User: The target is a Sel1 repeat family protein from Saccharospirillaceae: MLFRILQWAFHQRWLTWSKKLHGYLMKGFARLADRGDGDAQELYGFLLLFKGADQPSRSAGAQYLLRCVSVERPKVCWQLHRLYQEGKLVGFSQDSQRAQTYLDLAKQAGHPLALDLPLTEV

The starting design is a 72-residue minibinder: MLSREEEIAKFKEEQIAIAIKYLRENNDKYGLSEEDIIIKADFLVDPGVKALAGTGNLEDAKPIIKLELQLN

Here is the predicted structure of the unmutated complex.
Amino acid sequence: MLFRILQWAFHQRWLTWSKKLHGYLMKGFARLADRGDGDAQELYGFLLLFKGADQPSRSAGAQYLLRCVSVERPKVCWQLHRLYQEGKLVGFSQDSQRAQTYLDLAKQAGHPLALDLPLTEV
Amino acid sequence: MLSREEEIAKFKEEQIAIAIKYLRENNDKYGLSEEDIIIKADFLVDPGVKALAGTGNLEDAKPIIKLELQLN
């Protein structure tokens, strides 16, 4: 009885600590991304894009992806293609020419969806 | 028998399916399209799989992926 109660309480504290650690990690990634670290720009950019509380936050995420786009980053290439194809994000109005540019780059980078393949191919 | 590459691909496919199911069930808080859900699932799963693709134990990625789904 007592051991199981303590084990349960310890688990709840670990989860709380993990969320706090996650918050510190996000601040660190944001700082690195602002300093021009391309890997941080990709990671933090996707985090903001898919979790941002509002349009400005998601647009800031997409701006990080723009800063780090290259043939070495297939996921960024594909996402920028989608952003300009769909035109749903502030600062990323629908633009068929840019959408095609990033689609071509995503194909060059080997992104599975750009090649009409399932995501598990890469 | 499965090669290491085939084992990794099967594991990733299984974890992406779990992540997609979770994201669909919780999409009220995100408001994502189906394609966005698939891409977010890959984003949350792929780093753990890649970290263990060499000689790592793929089962060690499961708690990490589950935590990432909860936090993001």
């Amino acid at each position: 009885m007592l051991f199981r109660i303590l084990q349960w309480a310890f688990h709840q504290r670990w989860l709380t600590w993990s969320k706090k650690l996650h918050g510190y990690l996000m601040k660190g990634f944001a700082r690195l991304a602002d300093r021009g670290d391309g890997d941080a720009q990709e990671l933090y950019g996707f985090l903001l894009l898919f979790k941002g509380a509002d349009q400005p936050s998601r647009s800031a995420g997409a701006q990080y992806l723009l800063r780090c786009v290259s043939v070495e980053r297939p996921k960024v290439c594909w996402q920028l293609h989608r952003l300009y194809q769909e035109g749903k994000l502030v600062g990323f109005s629908q633009d068929s020419q840019r959408a095609q540019t990033y689609l071509d780059l995503a194909k060059q980078a080997g992104h599975p969806l750009a090649l009409d393949l399932p995501l598990t191919e890469v | 028998m499965l090669s290491r590459e085939e084992e990794i691909a099967k594991f990733k496919e299984e974890q992406i399916a779990i992540a997609i199911k979770y994201l669909r069930e919780n999409n009220d808080k995100y408001g994502l399209s189906e394609e966005d859900i698939i891409i977010k699932a890959d984003f949350l799963v792929d780093p753990g799989v890649k970290a263990l693709a060499g000689t790592g134990n793929l089962e060690d990625a499961k708690p990490i992926i589950k935590l990432e789904l909860q936090l993001n």

How does it sit?

Model: Mainly on its second helix. Binder Phe43 rests against target Leu43, Phe46 and Leu47, while binder Ile39 and Lys40 meet target Phe50. Salt bridges join binder Glu35 and Asp36 to target Arg82, and binder Asp42 and Asp46 to target Lys75. All structures and binding effects here are predictions, so experiments might disagree.

User: What do K12E, I16A and I39T do?

Model: Binder Lys12 and Ile16 graze target Leu119 and Thr120, respectively, and Ile39 contacts target Phe50. This step is predicted to weaken binding greatly, leaving no reliable pose. Lost hydrophobic surface may contribute.

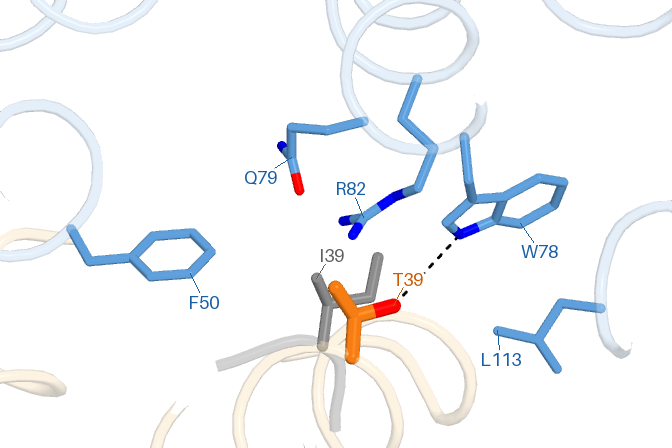
I39T near target Phe50 and Arg82, with the old side chain gray, the new orange and target residues blue. In every panel, a dashed line is a polar contact in that particular model; the text counts only contacts that most of the models share.

User: What about P47Q and E68L?

Model: Neither original residue touches the target steadily. The pair is computed to be highly favorable and becomes the best design so far. Binder Gln47 now meets target Leu43, while Leu68 has no steady partner. Binder Asn72 gains a hydrogen bond to target His22, though Asp46 loses its salt bridge. Removing proline may steady the helix, but neither change is tested alone.

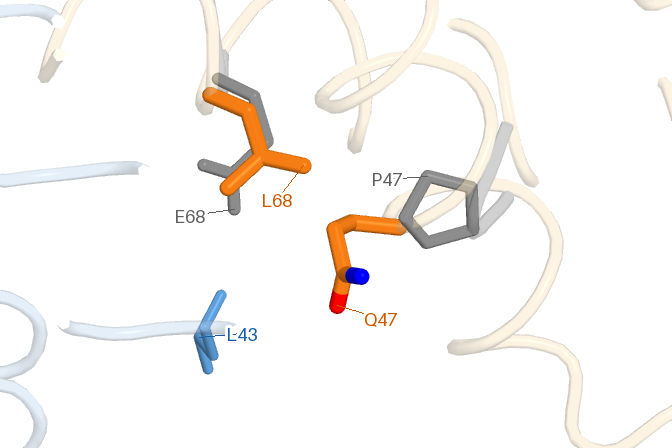
P47Q and E68L, shown with target Leu43.

User: Building on that, D42F, L67F and N72L?

Model: Binder Asp42 pairs with target Lys75, Leu67 touches target Ser18, and Asn72 bonds to target His22. Predicted binding weakens sharply, with no dependable placement, perhaps because two polar partnerships disappear.

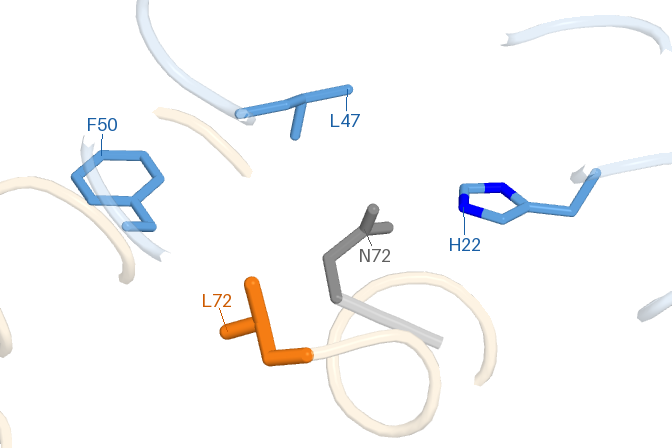
N72L overlaid on the earlier pose, near target His22 and Leu47.

User: And E13S, L32Q and F43K?

Model: Binder Glu13 brushes target Thr120, Leu32 brushes target Phe50, and Phe43 lies against target Leu43, Phe46 and Phe50. The combination is computed to be very unfavorable, and its pose is uncertain. Lysine probably suits that oily patch poorly.

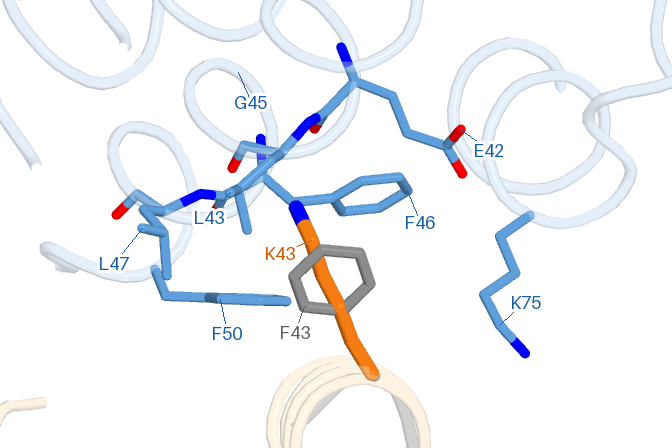
F43K on the earlier pose, among target Leu43, Phe46 and Phe50.

User: How do K40G, D42E and L71Y fare?

Model: Binder Lys40 contacts target Phe50, Asp42 bridges to target Lys75, and Leu71 meets target Lys19 and His22. These changes are predicted to weaken binding severely. No trustworthy pose explains why, though glycine could loosen the helix.

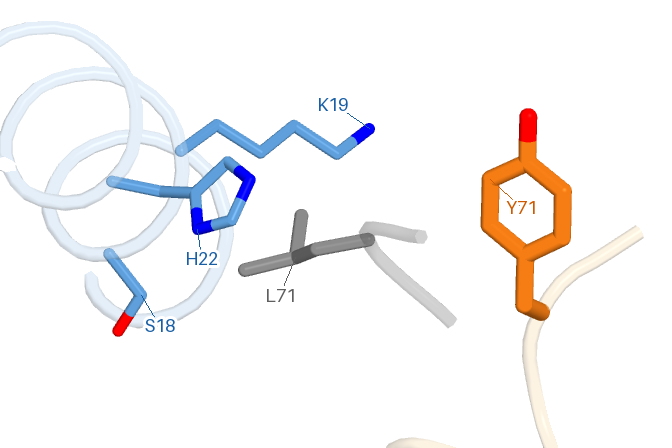
L71Y on the earlier pose, beside target Lys19 and His22.

User: What happens with D42I and N72H?

Model: Binder Asp42 and Asn72 make polar contacts with target Lys75 and His22, respectively. The computed effect is strongly unfavorable, without a settled pose. Isoleucine cannot form the salt bridge, a plausible cause.

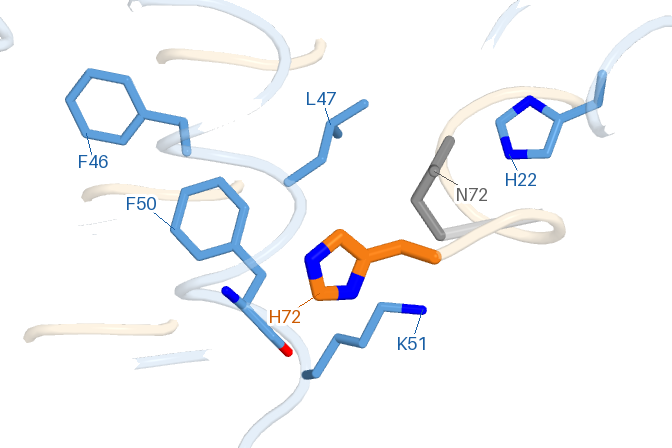
N72H on the earlier pose, near target His22 and Leu47.

User: D36P with I38V?

Model: Binder Asp36 pairs with target Arg82, and Ile38 skims target Leu119. Binding is predicted to weaken greatly, with placement unresolved. Proline lacks a backbone amide hydrogen and may distort the second helix.

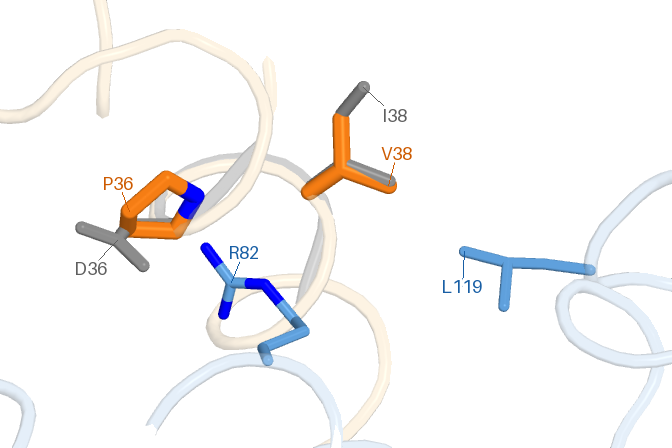
D36P and I38V on the earlier pose, with target Arg82 and Leu119.

User: What of F43D, Q47Y and L71S?

Model: Binder Phe43 and Gln47 share target Leu43, while Leu71 touches target Lys19 and His22. This step is computed to be highly unfavorable and yields no credible pose. Burying aspartate among hydrophobic side chains is probably costly.

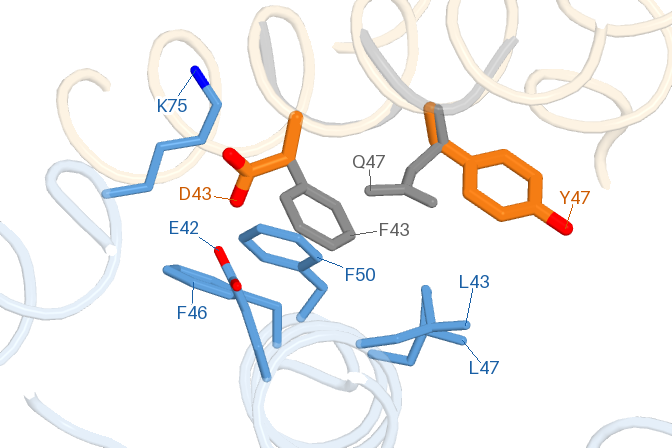
F43D and Q47Y on the earlier pose, near target Leu43 and Phe46.

User: And E13R, F43W and D46L?

Model: Binder Glu13 grazes target Thr120, Phe43 covers the patch around target Phe46, and Asp46 leans on target Lys75. Much weaker binding is predicted, with no clear pose. Tryptophan may be too bulky, or losing an acid beside the target lysine may hurt.

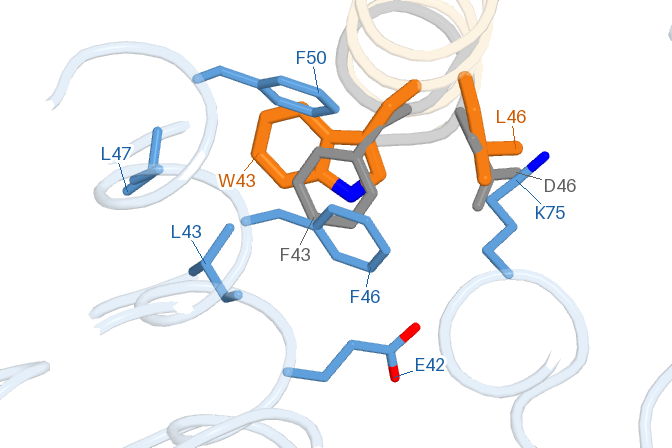
F43W and D46L near target Phe46 and Lys75.

User: What if E13R comes with D36V and K40V?

Model: The original binder residues respectively brush target Thr120, bridge to Arg82 and rest on Phe50. The trio is computed to be very unfavorable, its contacts uncertain. Valine branches close to the backbone, so two could destabilize the helix.

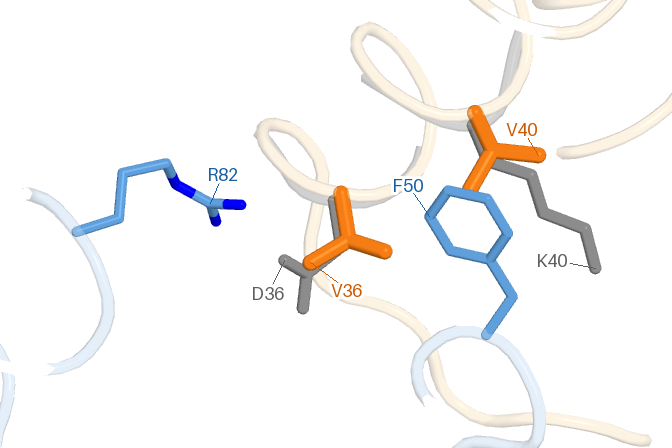
D36V and K40V on the earlier pose, with target Phe50 and Arg82.

User: How about I39H and Q70R?

Model: Binder Ile39 sits against target Phe50 and Arg82, while Gln70 hardly reaches target Leu15. The pair is predicted to weaken binding sharply, leaving no reliable pose. A polar ring may fit poorly where isoleucine sits.

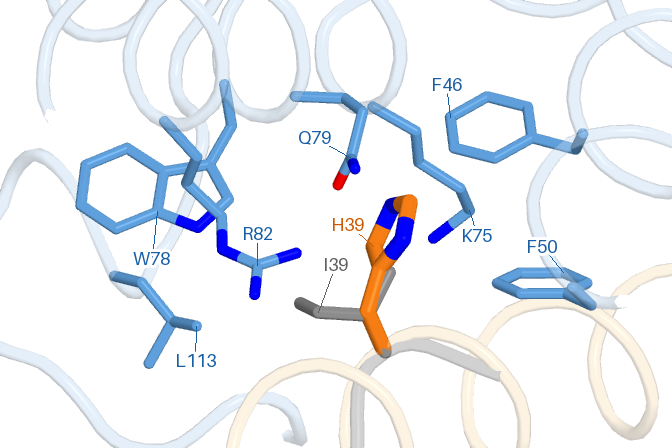
I39H on the earlier pose, among target Phe50, Trp78 and Arg82.

User: And I39N with N72F?

Model: Binder Ile39 has those same partners, and Asn72 contacts target His22 and Leu47. This step is computed to be unfavorable. The pose shifts: binder Phe72 settles on target Leu43, Phe46, Leu47 and Phe50, while Asn39 makes only glancing contacts. The new aromatic packing apparently cannot offset the losses.

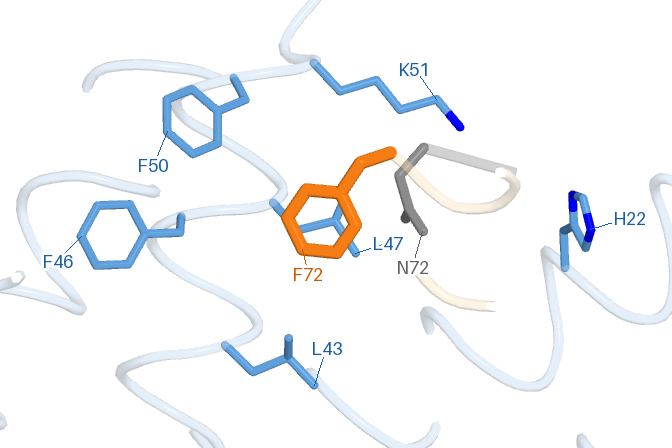
N72F near target Leu43, Phe46, Leu47 and Phe50.

User: What do D36Q, K40L and L71N do?

Model: Binder Asp36 bridges to target Arg82, Lys40 meets target Phe50, and Leu71 touches target Lys19 and His22. Together the changes are predicted to strengthen binding greatly, making this the best design so far. In a shifted pose, binder Leu32, Gln36 and Leu40 gather on target Phe50. Leu40 also reaches target Lys51, Asn71 makes only light contact, and the backbone of binder Tyr30 hydrogen-bonds to target Arg58. Uncharged packing around the target's ring may outweigh the lost salt bridge, though no single change can be credited.

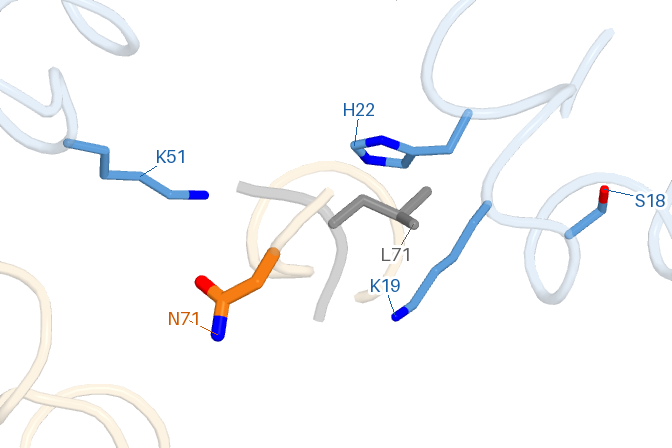
L71N near target Lys19, His22 and Lys51.

User: From there, D42V and L52I?

Model: Binder Asp42 still pairs with target Lys75 and touches target Leu119, while Leu52 grazes target Gln7. The computed result is strongly unfavorable, with no dependable pose. Losing the charge pair is again a likely contributor.

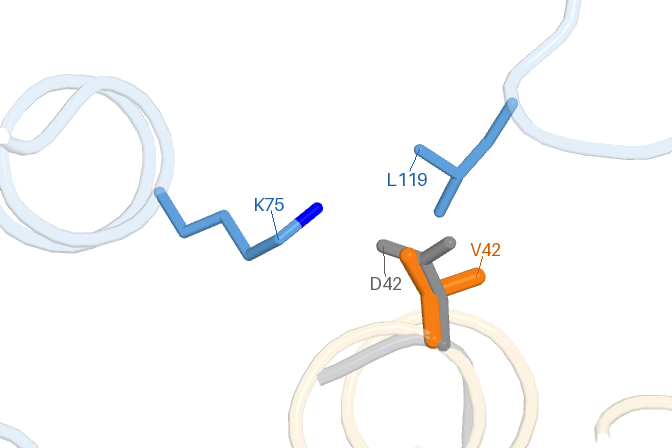
D42V on the earlier pose, beside target Lys75 and Leu119.

User: What about I39E and A51G?

Model: Binder Ile39 contacts target Phe50 and Leu113, and Ala51 nestles against target Phe3 and Leu6. Predicted binding weakens greatly, and placement is uncertain. Both changes plausibly remove hydrophobic packing.

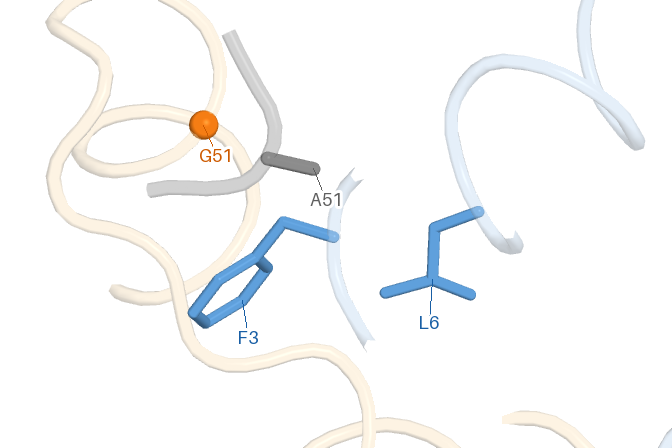
A51G on the earlier pose, beside target Phe3 and Leu6.

User: And E13N, D42W and F43N?

Model: Binder Glu13 skims target Glu121, Asp42 bridges to target Lys75, and Phe43 meets target Glu42, Leu43, Phe46 and Lys75. This step is computed to be highly unfavorable. Binder Trp42 lies against target Lys75, His111 and Leu119, while Asn43 keeps only target Phe46 and Lys75. Binder Asp46 takes over the salt bridge, seemingly too little compensation for the lost phenyl ring.

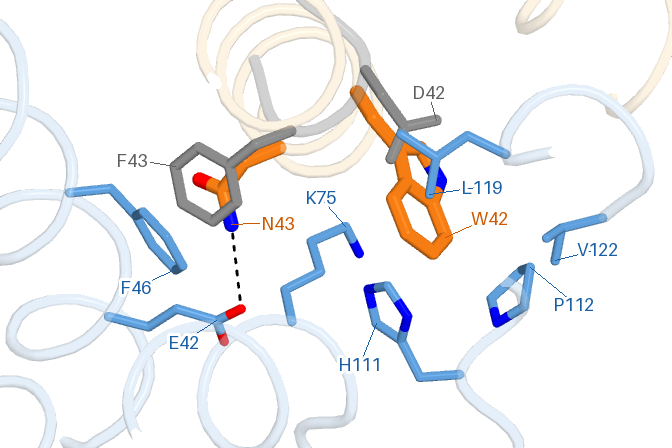
F43N and D42W near target Phe46, Lys75 and Leu119.

User: Which design ranks best overall?

Model: The one carrying P47Q, E68L, D36Q, K40L and L71N: MLSREEEIAKFKEEQIAIAIKYLRENNDKYGLSEEQIIILADFLVDQGVKALAGTGNLEDAKPIIKLLLQNN

It has a confidently modelled interface and is predicted to bind far more strongly than the start.

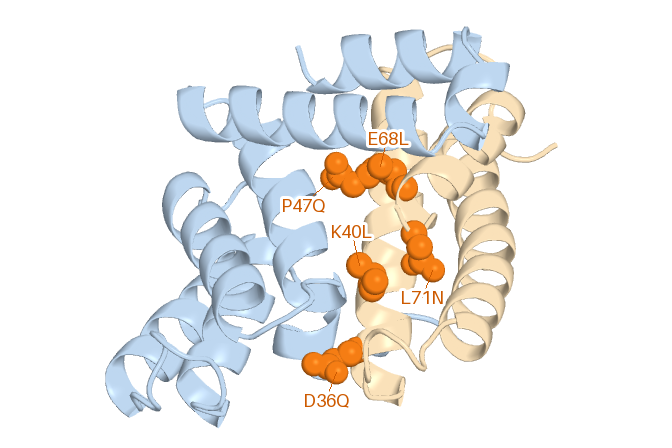
The whole complex, with the target pale blue, the binder pale orange and side chains differing from the start as orange spheres.

User: What does this target want from a binder?

Model: The predictions favor an intact second helix with a hydrophobic center: binder Ile39 and Leu40, flanked by Leu32 and neutral Gln36, around target Phe50, and binder Phe43 and Gln47 against target Leu43. Binder acids at 35 and 42 match target Arg82 and Lys75. Binder Ala51 and Ile64 add nonpolar cover across target Phe3, Leu6 and Phe10, while the backbone at binder 68 to 70 hydrogen-bonds to target Lys51.

Because changes come in groups, individual preferences remain inferences. On the binder, the predictions argue against polar residues at 39, replacing Asp42 or Phe43 even with similar side chains, and proline or glycine at the second-helix positions tried.